Student: The target is a FIST domain-containing protein from Halobacteria: MSADKRAEFLAGERTDDVALFLADSFVSNESIADYGESVPGGTLLIVSGDTGRSVFQKATGMEAMGFAKQAMGTEGDIAADLSAADCPEGDHDVEFIFAFAEEQNEEVGGLYGEGDVIHAYAYCACGTAFSHKWVAGER

The starting antibody Fv has heavy (HC) and light (LC) chains, each numbered sequentially: VH: EVQLVESGGGLVQPGGSLRLSCAASGFTLSSSHMNWVRQAPGKGLEWVSWISGVLGNEYYADSVKGRFTISRDNAKNSLSLQMNSLRDEDTAVYYCARASHIDNTLAIDVWGQGTTVTVSS VL: DIQMTQSPSSVSASVGDRVTITCRASQGINNRLAWYQQKPGKAPKFLIYAASNLQSGVPSRFSGSGSGTDFTLTISSLQPEDFATYYCLQSDSLRWTFGGGTKVEIK

In silico complex, binder last:
Amino acid sequence: MSADKRAEFLAGERTDDVALFLADSFVSNESIADYGESVPGGTLLIVSGDTGRSVFQKATGMEAMGFAKQAMGTEGDIAADLSAADCPEGDHDVEFIFAFAEEQNEEVGGLYGEGDVIHAYAYCACGTAFSHKWVAGER
Amino acid sequence: EVQLVESGGGLVQPGGSLRLSCAASGFTLSSSHMNWVRQAPGKGLEWVSWISGVLGNEYYADSVKGRFTISRDNAKNSLSLQMNSLRDEDTAVYYCARASHIDNTLAIDVWGQGTTVTVSS
Amino acid sequence: DIQMTQSPSSVSASVGDRVTITCRASQGINNRLAWYQQKPGKAPKFLIYAASNLQSGVPSRFSGSGSGTDFTLTISSLQPEDFATYYCLQSDSLRWTFGGGTKVEIK
């Protein structure tokens, strides 16, 4: 896994992929590290949607779409490089971040009309799930 | 422009099978959330199934679970609904529908014109 | 599953009337509710997302309000083209639910 995949994902050039950050303190399964890039504090994977769904379930015990729906209810700050996030409830450790890209939708307007949108979702060790979204390539 | 065109509807006997198709244009179907919604004659709208975009998670209404399968073909930019063990109550117009993330919600933002399935002995 | 109770089932109104349609969810759904308009023989049309936001091209006489469990669609001055059936949709859960519909008819 290279930084080129992360840069391509964040630029909206890998719309069939998902991004998954797993903190070192959270992941105990060393086989997951084989699929990703080592980053400060954890492992970042850029993989196909099918693979990402499977790895997310295995690593977290959650269904990825169910988690995303939970996290959408609370806005927070997730780092543009997807390797860190600020828990809205305090100075807490983030356990994982999940992200995908949604194709530009000019009929809605606003953010969604400006380009493809990165949707990022984070889970804090305190149990708080939160979200951050931005136009691909603009952070 | 964004368009959805359903096909494959028809007359079928109870216990039979039918496969509906939905051709998408103006957007990438495989990265979009896609739905089937049906409407029986003289009745309201009933959500049937959806498949999440890039993740491909599948969800079904209890009334069709185990009998219907949602799928997609990325090469053809198309959505399908395989309907098995059909019953009289499955008679409806079936709509293909795209859903998008909007303001931290999901909403159906594009509808096809529907294809009619009639289950009758 | 989340039940969506839509009322009234029908309403008779005259052009120029104010019409109010309600949806009640069996549990809190935050603002994850959309409104659709359907005319006979046609596919539904998208009106309102996130409970209160008008889709592009929807006339300003339409408005939505509500959060949690109780939601309202209002037509401030009914026009001839507004006679239709209206549906709410919740997408808070992974299994989506439409309301039963409200038919707006000419008095």

Tutor: All structures and binding effects here are computed predictions that experiments would have to confirm.

Student: HC Asp103, in CDR-H3, makes a backbone hydrogen bond to target Tyr112. Would D103S strengthen how the antibody grips the target?

Tutor: No, the predicted grip is far weaker, and no reliable bound arrangement emerges. Serine could make the same backbone bond, so that contact doesn't explain the loss. Aspartate's charge or shape may help hold the loop in place.

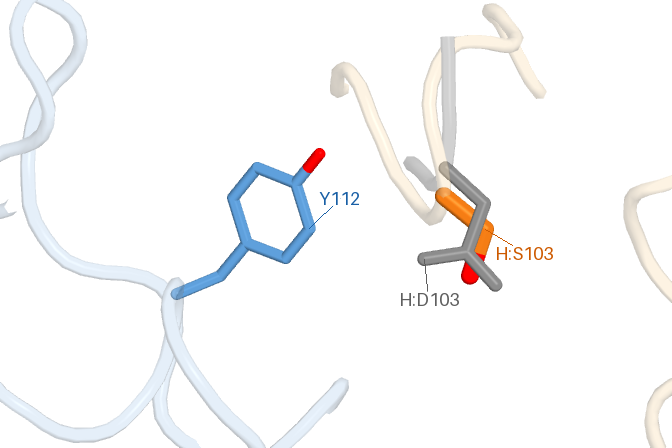
HC D103S is overlaid on the earlier design's pose near target Tyr112, with the old side chain gray, the new one orange and the target blue. Here and below, any dashes link polar atoms that lie close in one sampled model; the text follows the consensus of the predictions, so the two can differ.

Student: HC Ser31, in CDR-H1, only grazes target Thr15 and Glu103. Does S31R strengthen binding?

Tutor: Yes, it strengthens predicted binding, making this the best design so far. Arginine lies against both residues and forms a salt bridge with target Asp116. Hydrogen bonds also appear from HC Arg98 to target Asn105 and from the LC Ser93 backbone to target Lys69. A long, positive side chain probably suits an acidic patch that serine hardly reaches.

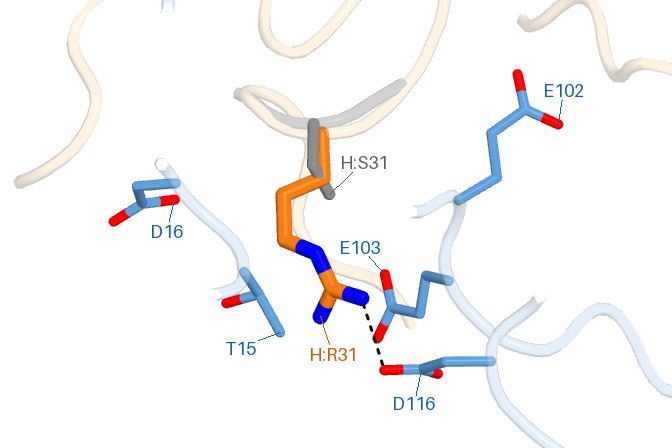
HC S31R is shown with target Thr15, Glu103 and Asp116.

Student: HC Leu55, in CDR-H2, rests against target Arg53, Ala64, Met65 and Phe98, with a backbone hydrogen bond to that arginine. With S31R kept, would L55F disrupt binding?

Tutor: Yes, modelled binding suffers, so leucine stays. Phenylalanine keeps most of those contacts and adds target Val18 and Gly52, but leaves Met65, while HC His101 loses its hydrogen bond to target Glu102. The larger ring may fit only by shifting the surrounding interface.

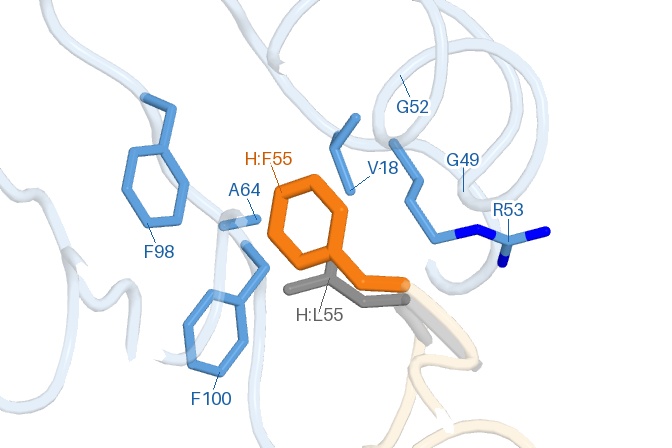
HC L55F is shown with target Val18, Gly52, Arg53, Ala64 and Phe98.

Student: HC Trp50, also in CDR-H2, presses against target Met65 and Lys69. Would W50T tighten the grip?

Tutor: No, the computed grip weakens sharply, with no dependable pose. Threonine is probably too small to replace the broad ring that meets the methionine and the lysine's hydrocarbon stem.

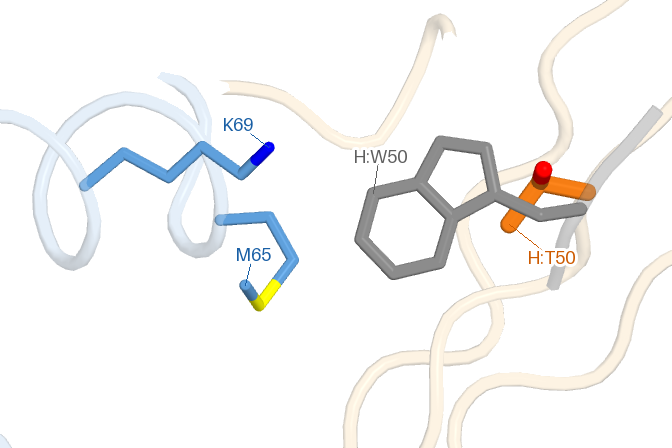
HC W50T is overlaid on the earlier design's pose beside target Met65 and Lys69.

Student: HC His101, in CDR-H3, contacts target Phe100, Glu102 and His119, and hydrogen bonds to the glutamate. Does H101R strengthen binding?

Tutor: No, predicted binding gets much weaker, and the antibody's placement becomes uncertain. Although arginine could pair with a glutamate, this partly aromatic site seems to need the fit of a compact, polar ring.

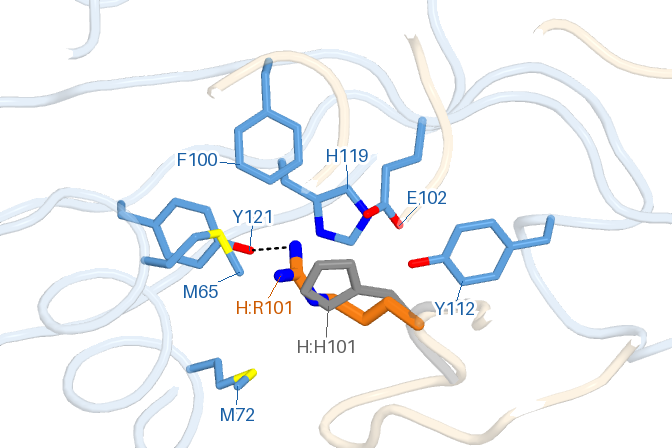
HC H101R is shown with target Phe100, Glu102, His119 and Tyr121.

Student: LC Trp96, in CDR-L3, just brushes target Lys69. Would W96D disrupt binding?

Tutor: No, it is predicted to enhance binding, and it joins HC S31R in the best design so far. Aspartate forms a salt bridge with target Lys69. That charge pairing apparently outweighs a lost contact between HC Tyr59 and target Met65.

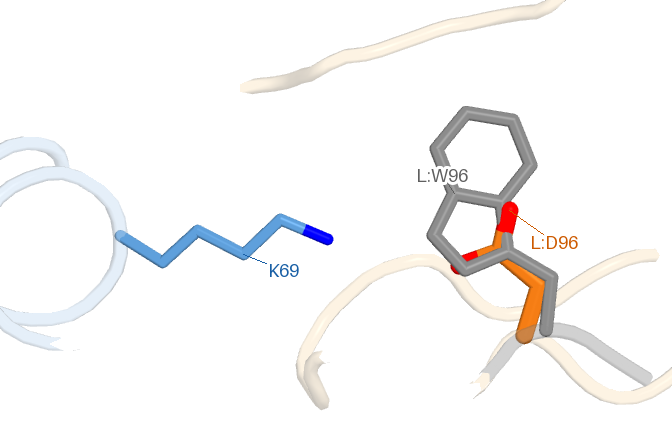
LC W96D is shown with target Lys69.

Student: HC Asn57, in CDR-H2, lies against target Arg53 and hydrogen bonds to target Glu63. Would N57W strengthen the grip?

Tutor: No, it greatly weakens the modelled grip. Tryptophan touches target Arg53, Ala64 and Met65, but the hydrogen bond goes, and HC His33 and Leu55 both lose contact with that methionine. The bulky ring may displace its neighbours.

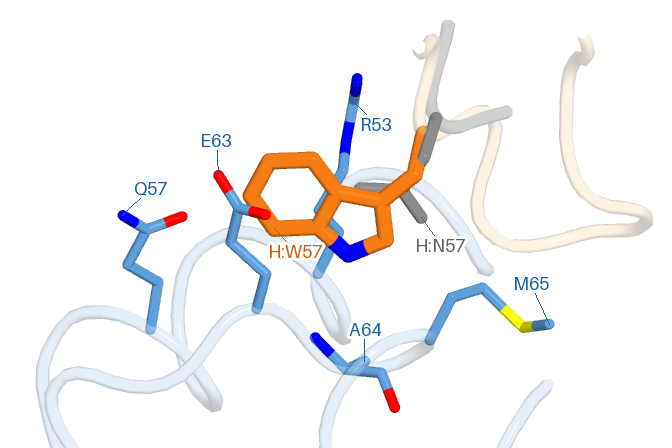
HC N57W is shown with target Arg53, Glu63, Ala64 and Met65.

Student: Back at HC Asp103, with its backbone bond to target Tyr112, does D103W strengthen binding?

Tutor: No, computed binding is far weaker, without a trustworthy pose. Since both small serine and large tryptophan fare badly, I infer that aspartate itself matters, though its contacts don't reveal why.

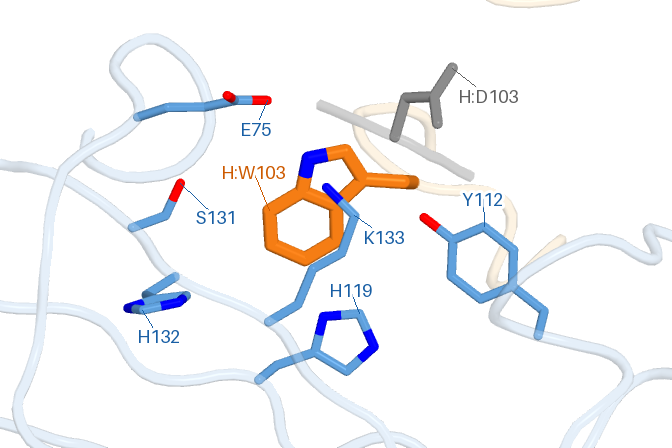
HC D103W is overlaid on the earlier design's pose near target Glu75, Tyr112, His119 and Lys133.

Student: Would N57Y disrupt binding, given that HC Asn57 touches target Arg53 and bonds to target Glu63?

Tutor: Yes, predicted binding is badly disrupted. Tyrosine contacts target Arg53, Glu63, Ala64 and Met65, and trades the Glu63 hydrogen bond for one to the Ala64 backbone. HC Gly56 and Asn104 even gain hydrogen bonds, so the contacts alone don't explain the drop. Both aromatic substitutions add bulk and give up the glutamate bond, suggesting that a small polar residue fits better.

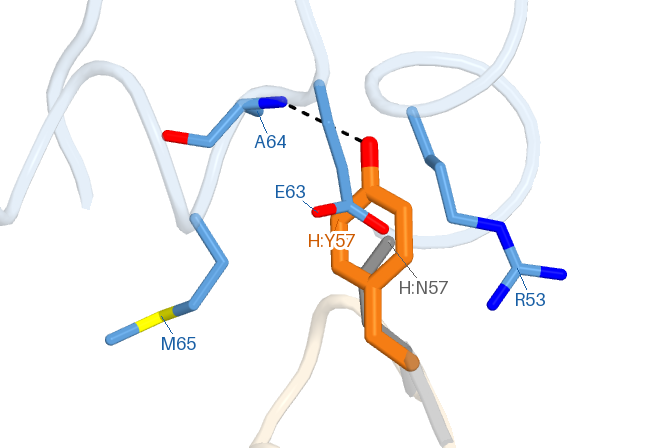
HC N57Y is shown with target Arg53, Glu63, Ala64 and Met65.

Student: HC Leu106, in CDR-H3, leans on target Met72. Would L106F strengthen the antibody's hold?

Tutor: No, it weakens the predicted hold. Phenylalanine reaches target Met65 and Lys69 as well as Met72. However, HC His101 stops nestling against target Phe100 and Glu102, and gains a hydrogen bond to target Tyr121. The ring may nudge the loop out of its preferred position.

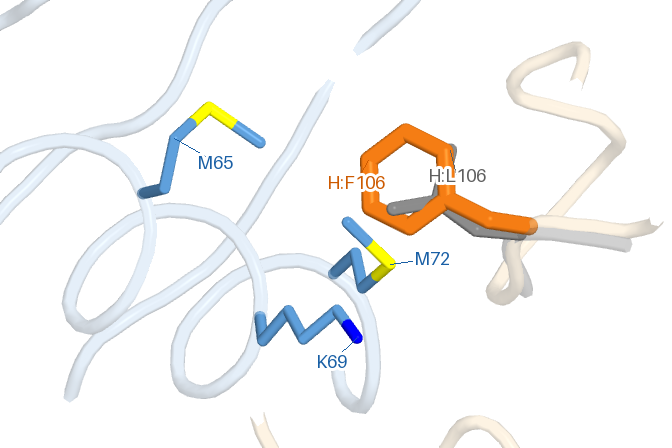
HC L106F is shown with target Met65, Lys69 and Met72.

Student: LC Ser56, in CDR-L2, has only a glancing contact with target Glu107. Does S56T strengthen binding?

Tutor: No, expected binding stays about the same, so serine is kept. Threonine makes no lasting contact with the target, and this peripheral position probably contributes little with either residue.

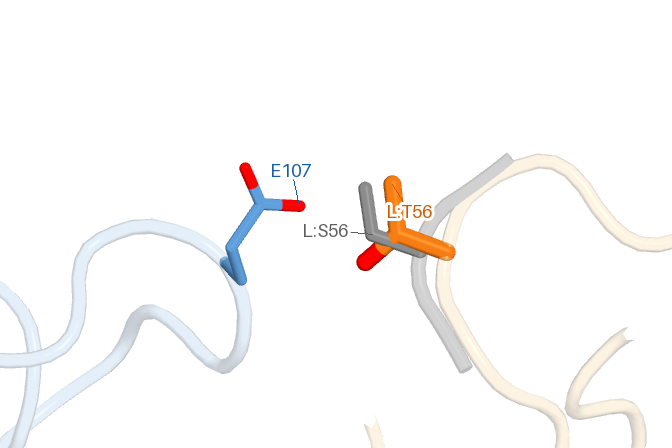
LC S56T is shown with target Glu107.

Student: Returning to HC Trp50, against target Met65 and Lys69, would W50R disrupt binding?

Tutor: Yes, modelled binding is severely disrupted, and no convincing pose emerges. Arginine would bring a positive charge near the lysine, but neutral threonine also does poorly. Losing the broad aromatic surface is the likelier shared cause.

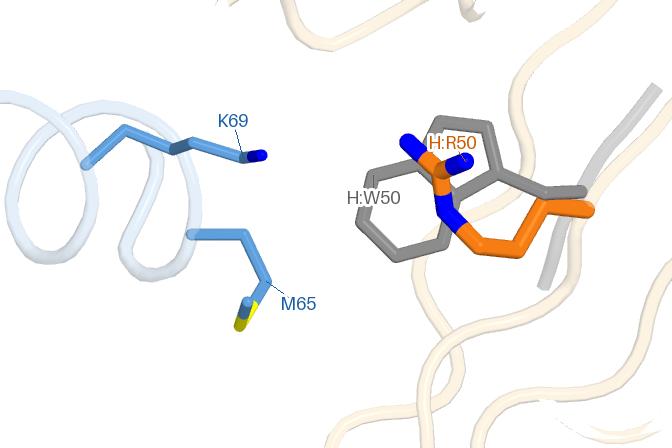
HC W50R is overlaid on the earlier design's pose beside target Met65 and Lys69.

Student: LC Ser91, in CDR-L3, hydrogen bonds through its backbone to target Lys69. Would S91T strengthen the grip?

Tutor: No, the predicted grip is far weaker. Threonine scarcely meets the lysine, and HC Ser100 loses its hydrogen bond to target Asn105. The extra methyl group may crowd the loop, with effects that spread to the heavy chain.

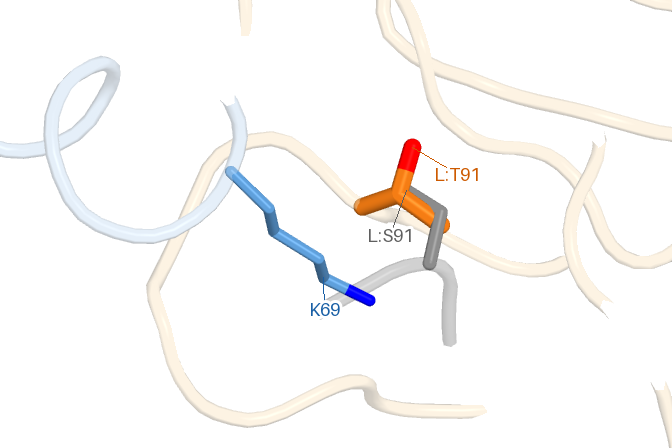
LC S91T is shown with target Lys69.

Student: At HC Leu106, resting on target Met72, does L106I strengthen binding?

Tutor: Yes, it strengthens computed binding and is kept. Isoleucine retains target Met72 and adds Lys69. Phenylalanine reaches that lysine too, so the advantage probably lies in making the contact without extra bulk.

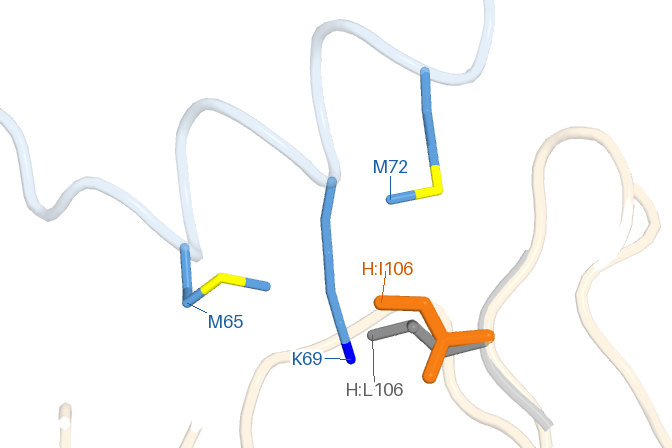
HC L106I is shown with target Met65, Lys69 and Met72.

Student: Which design is best overall?

Tutor: The one combining HC S31R, HC L106I and LC W96D. It is predicted to bind far better than the starting design, with a confidently modelled interface: VH: EVQLVESGGGLVQPGGSLRLSCAASGFTLSRSHMNWVRQAPGKGLEWVSWISGVLGNEYYADSVKGRFTISRDNAKNSLSLQMNSLRDEDTAVYYCARASHIDNTIAIDVWGQGTTVTVSS VL: DIQMTQSPSSVSASVGDRVTITCRASQGINNRLAWYQQKPGKAPKFLIYAASNLQSGVPSRFSGSGSGTDFTLTISSLQPEDFATYYCLQSDSLRDTFGGGTKVEIK

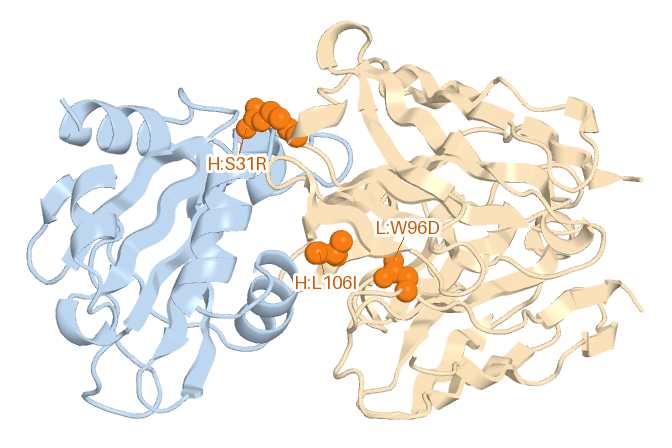
The whole complex shows the target in pale blue and the antibody in pale orange, with side chains that differ from the start as orange spheres.

Student: What does this target want from a binder?

Tutor: The predictions favor complementary charges at two sites: arginine at HC 31 for the acidic patch around target Glu103 and Asp116, and aspartate at LC 96 for target Lys69. They also favor well-fitted hydrophobic contacts, with the broad ring of HC Trp50 on target Met65, HC Leu55 against target Ala64 and Phe98, and branched HC Ile106 against target Lys69 and Met72.

Compact polar residues are preferred at HC His101, which sits against target Phe100, Glu102 and His119, and at HC Asn57, HC Asp103 and LC Ser91.

The predictions argue against bulky aromatics at HC 55, 57, 103 and 106, threonine or arginine at HC 50, arginine at HC 101, serine at HC 103 and even an added methyl at LC 91. A side chain that touches more of this target can still lower predicted binding, so check what happens to its neighbours' contacts too.